# Antibody Fv designs against a response regulator transcription factor

The target was a response regulator transcription factor from the Terrabacteria group, possibly a single domain of it.

Target sequence: MSQKPDSEQGGRLDRLTSREREILECIVGGQSNKEIAATLLISEKTVKNHVSNILRKLELADRTQAAIYALKRGVAGRRLNE

Starting Fv, numbered sequentially along each chain: VH: QVQLQESGPGLVKPSETLSLTCTVSGGSISSSYVYWGWIRQPPGKGLEWIGSIIYNGDPDYNPSLKSRVTISVDTSKNQFSLKMNSMTAADTAVYYCARSRIIIGSRGGLILIIFLDYWGQGTLVTVSS VL: QSALTQPPSVSGAPGQRVAISCTGSSANFRSSNSLHWYQQLPRTAPKLLIYGNSKRPSGVPDRFSGSQSGTSASLVITGLQPEDEADYFCQSYDISNFITVFGTGTKVTVL

Here is the predicted structure of the unmutated complex.
């Protein structure tokens, strides 16, 4: 399996666990941490921990960068109430 | 309050490279939820977006200019820069740097509300032999 | 695409109402898009006037208002003042292509 450049298909998204991907989909869907916690039936603190891990694995500084990074790579958003 | 100031040469010869710097004060270039952008305005004409960059190096460019434009950030100096190659008389314009504010919301999907809340005073760049 | 369309000029007497339209392609005016407006006084930089279709930043008088419907947005100036003589630009963001798009600009003349 060759390592693809970040600007190509997937990039660093392959580093995410299935739960982290689920959280990222909620972020792309425009949900706040409180809304994600409600959507996934977990604590807001747990959401914050997952977001921190996502940012570290994607090598990004903040939630906006994560949303844009994911959107440019075709991640579909999970909107509130889905 | 955030302030932006352009600096660089006012005169560039045809075929040469324009190099401009924007110095950010009253705030950090590494702030979350902002883009740093370049816009130009030919004399008597409208505004043209050149490109924008997130502080850690993920730029977006106007497709019509992309082949000759590079935008970069120097966080240690709290600055971002524009280079534009192969300048011609058509590139004569006032060049502005600006901060874009980003608001993330949802209404049936992701909404990125992006507007330019702080502008530099602008610098005229003339391309002439 | 590369620009949103605005009338080149509008005029009004002091105290009157003027309106500036901003129209674009259907892609630029999906219900999720927001329009923003800038005022550019003579020989100065543009200044944010309206964001998110209708929101005024601090310091912008309430005689400036914005709205959006369908593939059109509008900036309205009521109680027109001499200092409102300026160029006005609309702006949107094309999320599909990650680009900022400005309108063609409108000169407001106060008679």
């Amino acid at each position: 399996m060759s390592q693809k450049p970040d600007s190509e298909q997937g990039g660093r998204l392959d580093r995410l666990t299935s739960r982290e991907r689920e959280i990222l989909e909620c972020i792309v869907g425009g949900q706040s941490n409180k809304e994600i916690a409600a959507t996934l039936l977990i604590s807001e603190k747990t959401v914050k921990n997952h977001v921190s891990n996502i940012l570290r694995k994607l090598e990004l500084a903040d939630r906006t960068q994560a949303a844009i990074y994911a959107l440019k790579r075709g991640v579909a958003g999970r909107r509130l109430n889905e | 309050q955030v302030q932006l100031q352009e600096s660089g040469p006012g005169l560039v010869k045809p075929s040469e490279t324009l190099s401009l710097t924007c110095t950010v004060s009253g705030g950090s270039i590494s702030s979350s939820y902002v883009y740093w952008g370049w816009i130009r305005q030919p004399p008597g004409k409208g505004l043209e977006w050149i490109g924008s960059i997130i502080y850690n190096g993920d730029p977006d460019y106007n497709p019509s200019l992309k082949s000759r434009v590079t935008i970069s950030v120097d966080t240690s100096k709290n600055q971002f820069s524009l280079k534009m190659n192969s300048m011609t008389a058509a590139d004569t314009a006032v060049y502005y740097c600006a901060r874009s504010r980003i608001i993330i919301g949802s209404r049936g999907g992701l909404i990125l509300i992006i507007f330019l809340d702080y502008w530099g005073q602008g610098t005229l760049v003339t391309v002439s032999s | 695409q590369s620009a949103l369309t605005q009338p080149p000029s509008v005029s009004g007497a002091p105290g009157q109402r003027v309106a500036i339209s901003c129209t674009g392609s259907s892609a630029n005016f999906r219900s999720s898009n927001s329009l923003h407006w800038y005022q550019q006084l003579p020989r100065t930089a543009p200044k944010l006037l309206i964001y998110g279709n209708s929101k005024r930043p601090s310091g912008v008088p309430d005689r400036f208002s914005g709205s959006q419907s369908g593939t059109s947005a509008s900036l309205v100036i009521t109680g027109l003042q001499p200092e409102d003589e300026a160029d006005y630009f609309c702006q949107s963001y094309d999320i599909s292509n990650f680009i900022t798009v400005f309108g063609t600009g409108t000169k407001v003349t106060v008679l």

Every structure and binding effect described here was a computational prediction, not a measurement.

## Heavy-chain asparagine 56 to glycine and leucine 112 to lysine; light-chain phenylalanine 98 to leucine

In the starting design, the first reference, Asn56 (CDR-H2) hydrogen-bonded to target Gln65, Leu112 (CDR-H3) grazed target Ile68, and Phe98 (CDR-L3) lay against target Leu71 and Lys72. Together the substitutions were predicted to impair binding. No reliable pose emerged to show why.

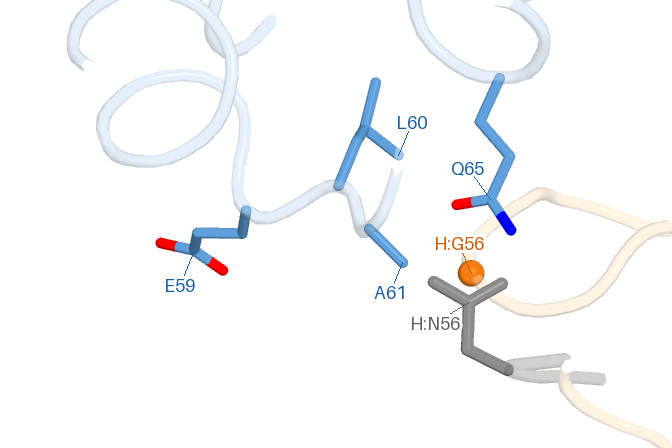
Heavy-chain asparagine 56 to glycine near target Leu60 and Gln65, with the old side chain gray, the new orange and the target blue. These views use one predicted model apiece and draw its polar contacts as dashes; the discussion ignores those that don't recur across predictions.

## Heavy-chain tyrosine 33 to serine and glycine 109 to valine

Tyr33 (CDR-H1) rested on target Thr64, while Gly109 (CDR-H3) skimmed target Gly29 and Arg79. When both substitutions were applied, predicted binding strengthened, and this design became the reference. Ser33 only brushed target Asp62 and Thr64, and heavy-chain Tyr35 lost its packing on target Ile68. Val109, however, packed against target Arg79, which may have outweighed those losses.

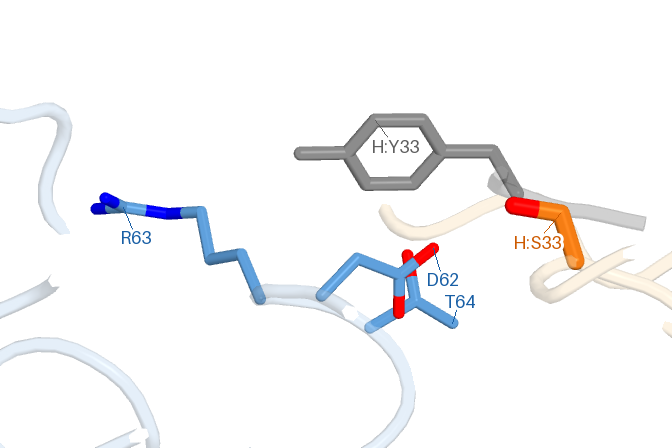
Heavy-chain tyrosine 33 to serine beside target Asp62 and Thr64.

## Heavy-chain serine 33 to tyrosine, aspartate 58 to valine and glycine 108 to aspartate

Ser33 grazed target Asp62 and Thr64, Asp58 (CDR-H2) formed a salt bridge with target Lys72, and Gly108 (CDR-H3) brushed target Arg79. Predicted binding fell sharply, and the reference stayed. The pose was uncertain, though valine could not have kept the salt bridge.

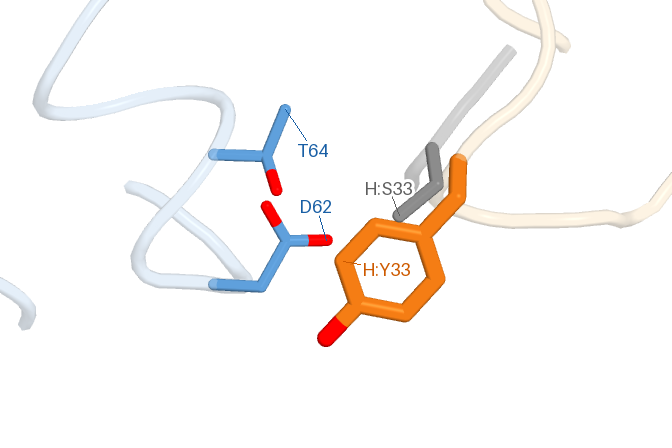
Heavy-chain serine 33 to tyrosine beside target Asp62 and Thr64.

## Heavy-chain serine 33 to tyrosine and asparagine 56 to glycine

Ser33 made only light contact, whereas Asn56 packed on target Gln3 and hydrogen-bonded to target Gln65. With both substitutions present, the modelled hold loosened. Tyr33 gained packing and a backbone hydrogen bond at target Asp62, but Gly56 merely skimmed target Leu60. Losing the amide's contacts may have cost more than the ring supplied.

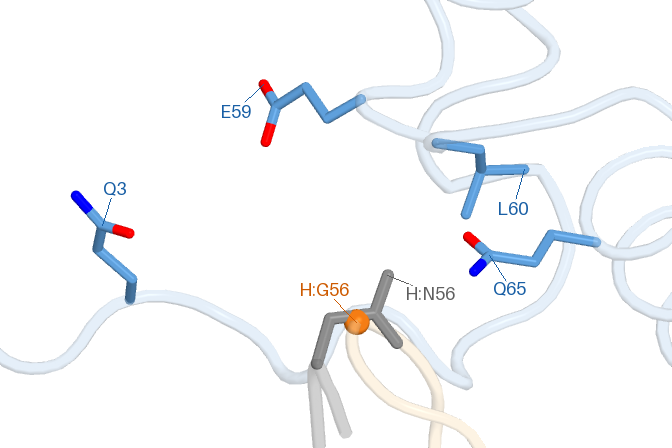
Heavy-chain asparagine 56 to glycine near target Gln3, Leu60 and Gln65.

## Heavy-chain isoleucine 54 to arginine and asparagine 56 to leucine

Ile54 (CDR-H2) and Asn56 both engaged target Gln65. Once they were replaced, the Fv was predicted to bind more loosely. Arg54 sat near target Arg73, suggesting charge repulsion, and Leu56 only grazed target Glu59 and Leu60.

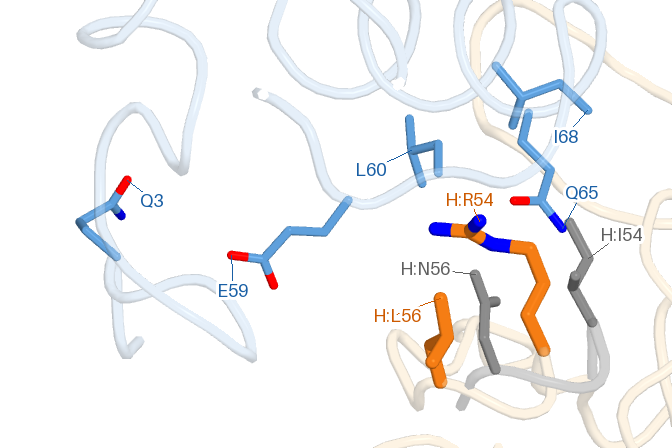
Heavy-chain isoleucine 54 to arginine and asparagine 56 to leucine near target Leu60 and Gln65.

## Heavy-chain asparagine 56 to leucine and glycine 108 to glutamate

Asn56 bonded to target Gln65, and Gly108 brushed target Arg79. This pair hardly moved predicted binding, so the reference stood. Leu56 packed on target Leu60, and Glu108 made a backbone hydrogen bond to target Arg79. New bonds from heavy-chain Ser33 to target Thr64 and heavy-chain Tyr55 to target Gln65 perhaps helped offset the missing amide.

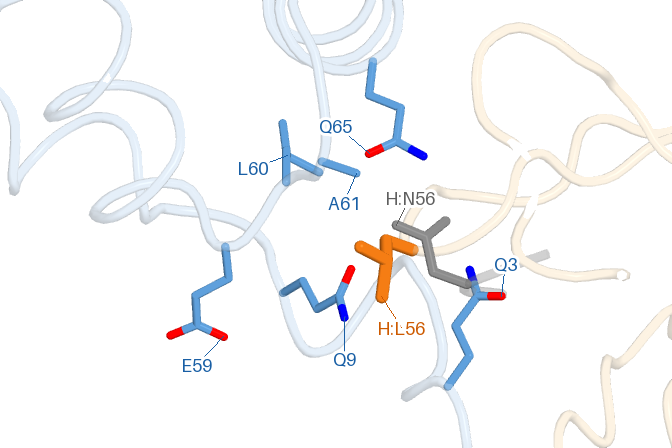
Heavy-chain asparagine 56 to leucine near target Leu60 and Gln65.

## Heavy-chain serine 106 to isoleucine and leucine 110 to valine

Both CDR-H3 residues lay against target Gly30. When they were substituted, computed binding weakened. Ile106 kept that contact and Val110 packed on target Val28, Gly29 and Leu71, so the contacts did not explain the decline.

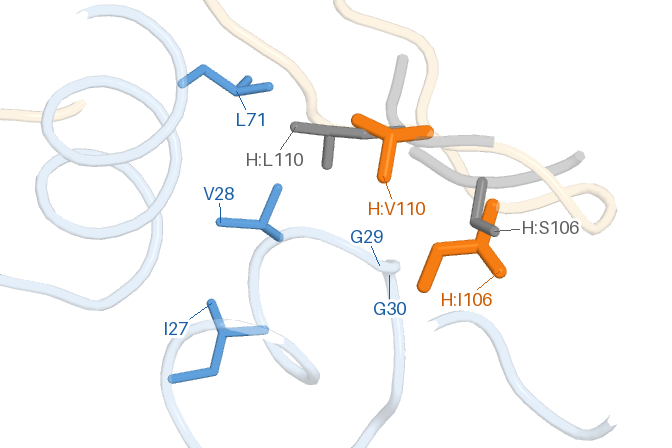
Heavy-chain serine 106 to isoleucine and leucine 110 to valine near target Val28, Gly30 and Leu71.

## Heavy-chain serine 33 to arginine and valine 109 to isoleucine; light-chain phenylalanine 98 to leucine

Ser33 skimmed target Asp62 and Thr64, Val109 met target Arg79, and Phe98 spanned target Leu71 and Lys72. Predicted binding went down. Arg33 made a backbone hydrogen bond to target Asp62, and Ile109 kept valine's contact. The smaller Leu98 reached only target Lys72, a plausible cost despite gains elsewhere.

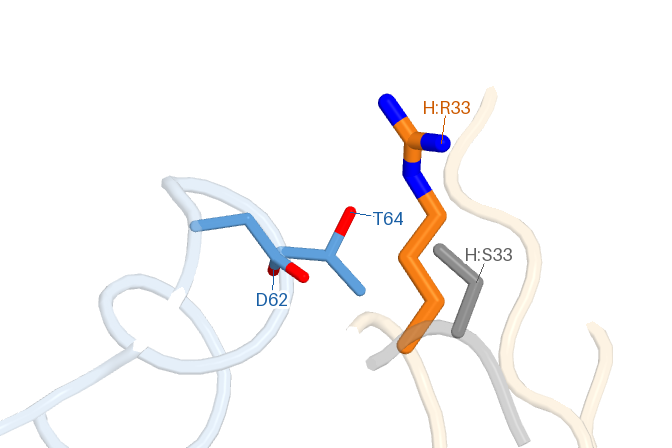
Heavy-chain serine 33 to arginine beside target Asp62 and Thr64.

## Heavy-chain isoleucine 111 to proline; light-chain isoleucine 95 to threonine

Ile111 (CDR-H3) had no stable contact, and Ile95 (CDR-L3) grazed target Leu71. With both substitutions present, the predicted hold was about the same, and neither was kept. Thr95 lost touch, but heavy-chain Pro111 and Leu112 packed on target Leu71, possibly compensating.

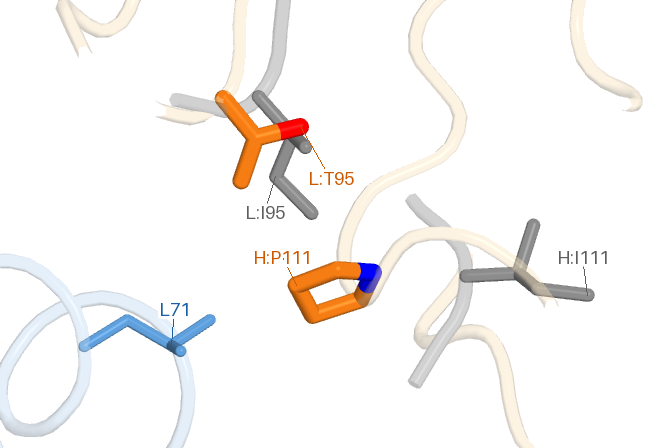
Heavy-chain isoleucine 111 to proline and light-chain isoleucine 95 to threonine near target Leu71.

## Heavy-chain serine 33 to glutamine, isoleucine 54 to threonine and glycine 108 to proline; light-chain phenylalanine 98 to arginine

Ser33 and Gly108 touched the target lightly, while Ile54 packed on target Gln65 and Phe98 on target Leu71 and Lys72. Once all four were changed, the Fv was expected to bind more loosely. No dependable pose resulted, though an arginine beside target Lys72 could have been repelled.

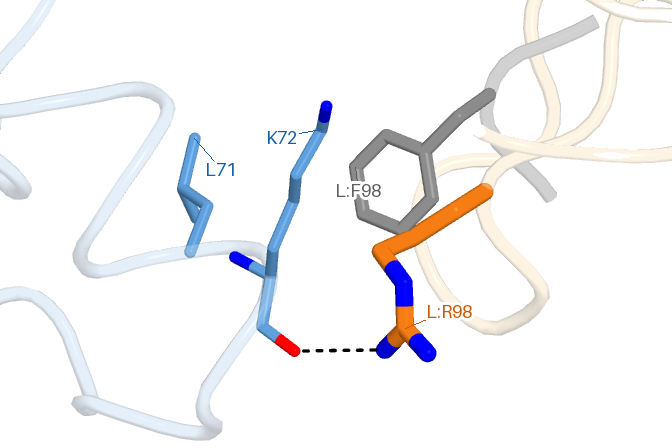
Light-chain phenylalanine 98 to arginine near target Leu71 and Lys72.

## Heavy-chain tyrosine 35 to glycine and glycine 108 to asparagine; light-chain phenylalanine 98 to tyrosine

Tyr35 (CDR-H1) grazed target Ile68 and Lys72, Gly108 brushed target Arg79, and Phe98 covered target Leu71 and Lys72. The combination impaired predicted binding. Asn108 packed on target Arg79, but Gly35 made no lasting contact and Tyr98 retained only target Lys72. Reduced hydrophobic coverage was a possible cause.

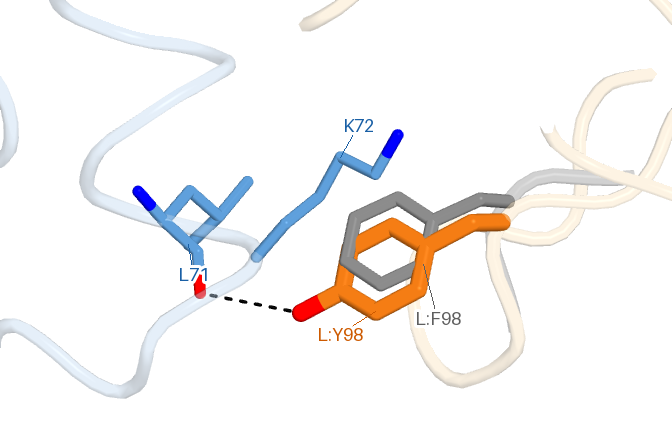
Light-chain phenylalanine 98 to tyrosine near target Leu71 and Lys72.

## Heavy-chain serine 33 to threonine, asparagine 56 to arginine and serine 106 to aspartate

Ser33 skimmed target Thr64, Asn56 bonded to target Gln65, and Ser106 rested on target Gly30. When the substitutions were applied, modelled binding weakened. All three new residues made only glancing contacts, and heavy-chain Ile102 lost its packing on target Thr64, suggesting a generally looser fit.

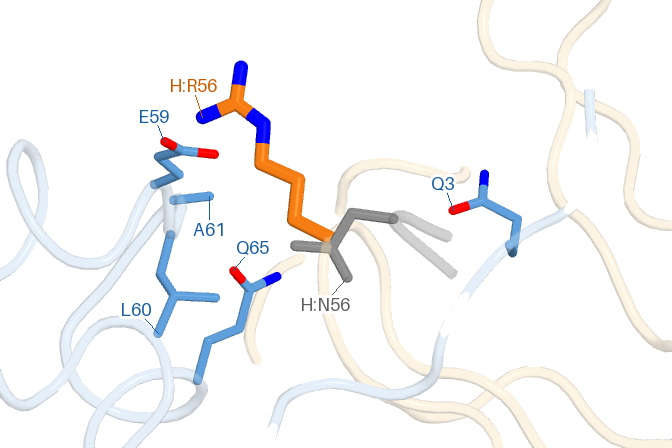
Heavy-chain asparagine 56 to arginine near target Glu59, Leu60 and Gln65.

## Heavy-chain asparagine 56 to serine and valine 109 to aspartate; light-chain phenylalanine 98 to glutamine

Asn56 engaged target Gln65, Val109 target Arg79, and Phe98 target Leu71 and Lys72. Predicted binding dropped steeply. No trustworthy pose was found, but disturbing three separate contact sites at once may have been too much.

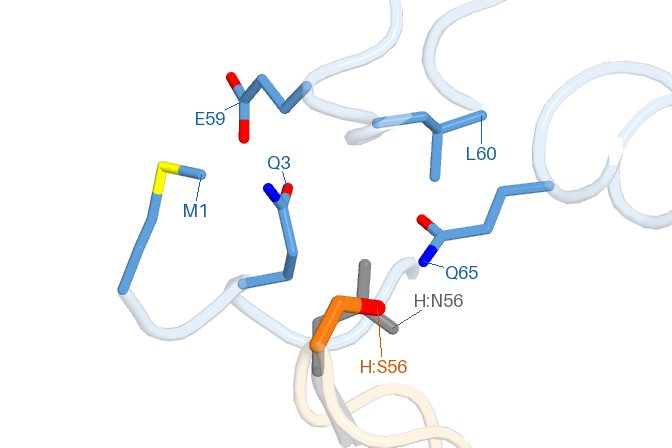
Heavy-chain asparagine 56 to serine near target Gln3, Leu60 and Gln65.

## Heavy-chain serine 32 to glutamate and tyrosine 35 to glutamate

Ser32 (CDR-H1) hydrogen-bonded to target Asp62, and Tyr35 grazed target Ile68 and Lys72. With both glutamates present, the predicted hold barely changed, and the reference remained. Glu32 packed on target Ala61 and Asp62, bringing like charges together, while Glu35 lost contact. The pose shifted, and new backbone hydrogen bonds from heavy-chain Ser31 and Val34 to target Gln65 may have compensated.

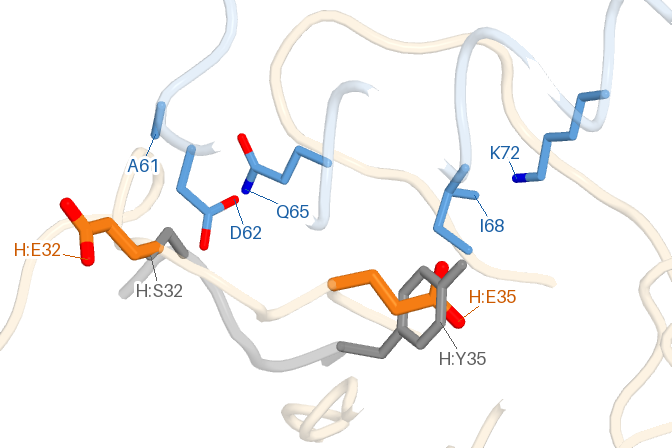
Heavy-chain serine 32 to glutamate and tyrosine 35 to glutamate near target Asp62, Ile68 and Lys72.

## Heavy-chain isoleucine 54 to phenylalanine, glycine 105 to serine and leucine 110 to glutamate

Ile54 packed on target Gln65, Gly105 (CDR-H3) had no stable contact, and Leu110 lay on target Gly30. Once these substitutions were made, the Fv was predicted to bind more tightly, and this design became the reference.

In a shifted pose, the larger Phe54 spanned target Thr64, Gln65 and Ile68, while Ser105 and Glu110 made backbone hydrogen bonds to target Arg79. Heavy-chain Ser33 gained a bond to target Thr64 as Ser32 lost its bond to target Asp62. Broader helix coverage and a better-anchored CDR-H3 could both have contributed.

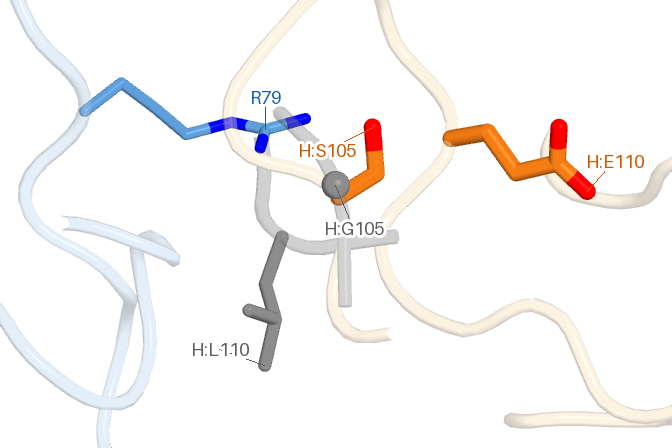
Heavy-chain glycine 105 to serine and leucine 110 to glutamate near target Arg79, with the old binder overlaid on the new pose.

## Heavy-chain serine 33 to asparagine, arginine 107 to lysine and valine 109 to methionine

Ser33 now bonded to target Thr64, while Arg107 (CDR-H3) and Val109 brushed target Arg79. The substitutions left predicted binding essentially unmoved and were not kept. Asn33 preserved the bond, Lys107 gained a backbone hydrogen bond to target Arg79, and Met109 lost contact, apparently an even trade.

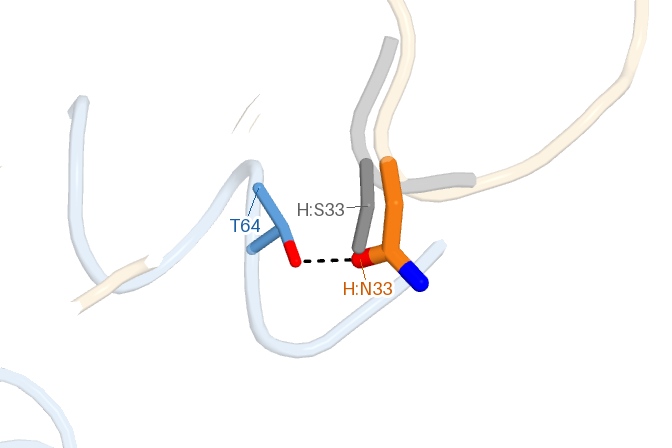
Heavy-chain serine 33 to asparagine beside target Thr64.

## Heavy-chain serine 33 to isoleucine and tyrosine 61 to threonine

Ser33 bonded to target Thr64, and Tyr61 (CDR-H2) had no lasting contact. When both were replaced, predicted binding weakened. Thr61 also stayed clear, while the nonpolar Ile33 only skimmed target Asp62 and Thr64. The lost hydrogen bond was the likelier cause.

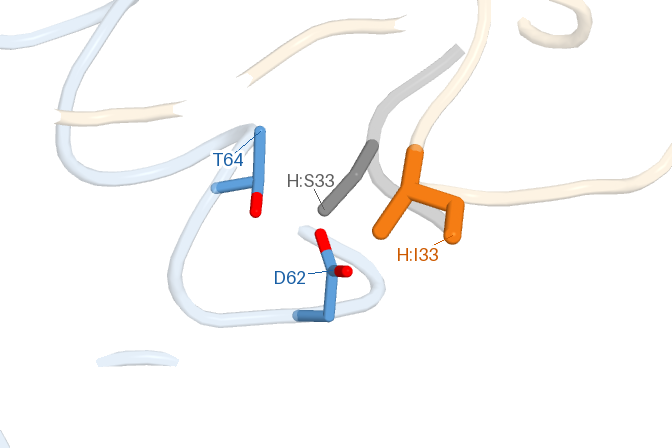
Heavy-chain serine 33 to isoleucine beside target Asp62 and Thr64.

## Heavy-chain arginine 101 to glutamate, arginine 107 to alanine and isoleucine 111 to tyrosine; light-chain isoleucine 95 to threonine

Arg101 (CDR-H3) and Ile95 had no stable contacts, Arg107 grazed target Arg79 and Leu80, and Ile111 packed on target Leu71. Predicted binding rose greatly, making this design the reference.

Tyr111 packed on target Val28, Leu71, Gly77 and Arg79 and hydrogen-bonded to the Gly77 backbone. Ala107 made a backbone hydrogen bond to target Arg79, while Glu101 and Thr95 stayed out of contact. Tyrosine's reach and the removal of two positive charges facing a locally basic target were plausible reasons, though neither was tested alone.

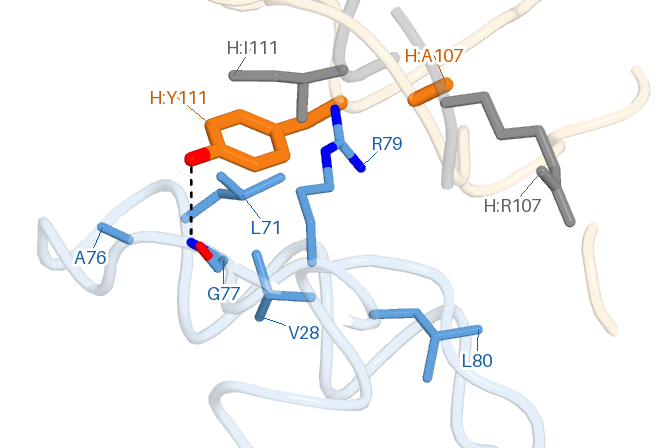
Heavy-chain arginine 107 to alanine and isoleucine 111 to tyrosine near target Val28, Leu71, Gly77 and Arg79.

## The resulting design and the target's preferences

That design was the best overall, with a confidently modelled interface and far stronger predicted binding than the start. It carried heavy-chain Ser33, Phe54, Glu101, Ser105, Ala107, Val109, Glu110 and Tyr111, plus light-chain Thr95.

Final sequence: VH: QVQLQESGPGLVKPSETLSLTCTVSGGSISSSSVYWGWIRQPPGKGLEWIGSIFYNGDPDYNPSLKSRVTISVDTSKNQFSLKMNSMTAADTAVYYCARSEIIISSAGVEYLIIFLDYWGQGTLVTVSS VL: QSALTQPPSVSGAPGQRVAISCTGSSANFRSSNSLHWYQQLPRTAPKLLIYGNSKRPSGVPDRFSGSQSGTSASLVITGLQPEDEADYFCQSYDTSNFITVFGTGTKVTVL

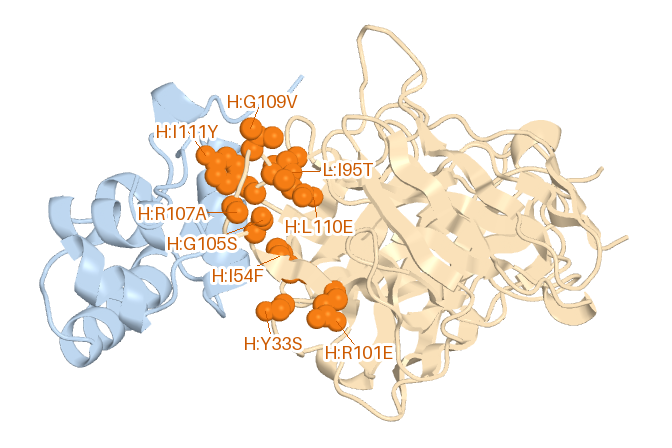
The final complex, with the target pale blue, the binder pale orange and side chains differing from the start as orange spheres.

Because substitutions always came in groups, preferences at single positions remained inferences. The predictions favored hydrophobic coverage of the target helix from Thr64 to Lys72, supplied by heavy-chain Tyr35, Phe54, Ile102, Ile104 and Leu112 and light-chain Phe98. They also favored a large ring with a hydrogen-bonding tip at heavy-chain 111, reaching target Val28 and Gly77.

Among polar contacts, the predictions favored serine or asparagine at heavy-chain 33 for target Thr64, asparagine at heavy-chain 56 for target Gln65, and heavy-chain Asp60 opposite target Lys72. Target Arg79 was held by backbone hydrogen bonds from heavy-chain 105, 107, 108 and 110, so loop shape probably mattered there.

The predictions disfavored designs with arginine at heavy-chain 54, a nonpolar residue in place of the hydrogen-bonding Ser33, or any tested replacement of light-chain Phe98. Heavy-chain Asn56 was replaced without predicted loss only once, when other hydrogen bonds appeared.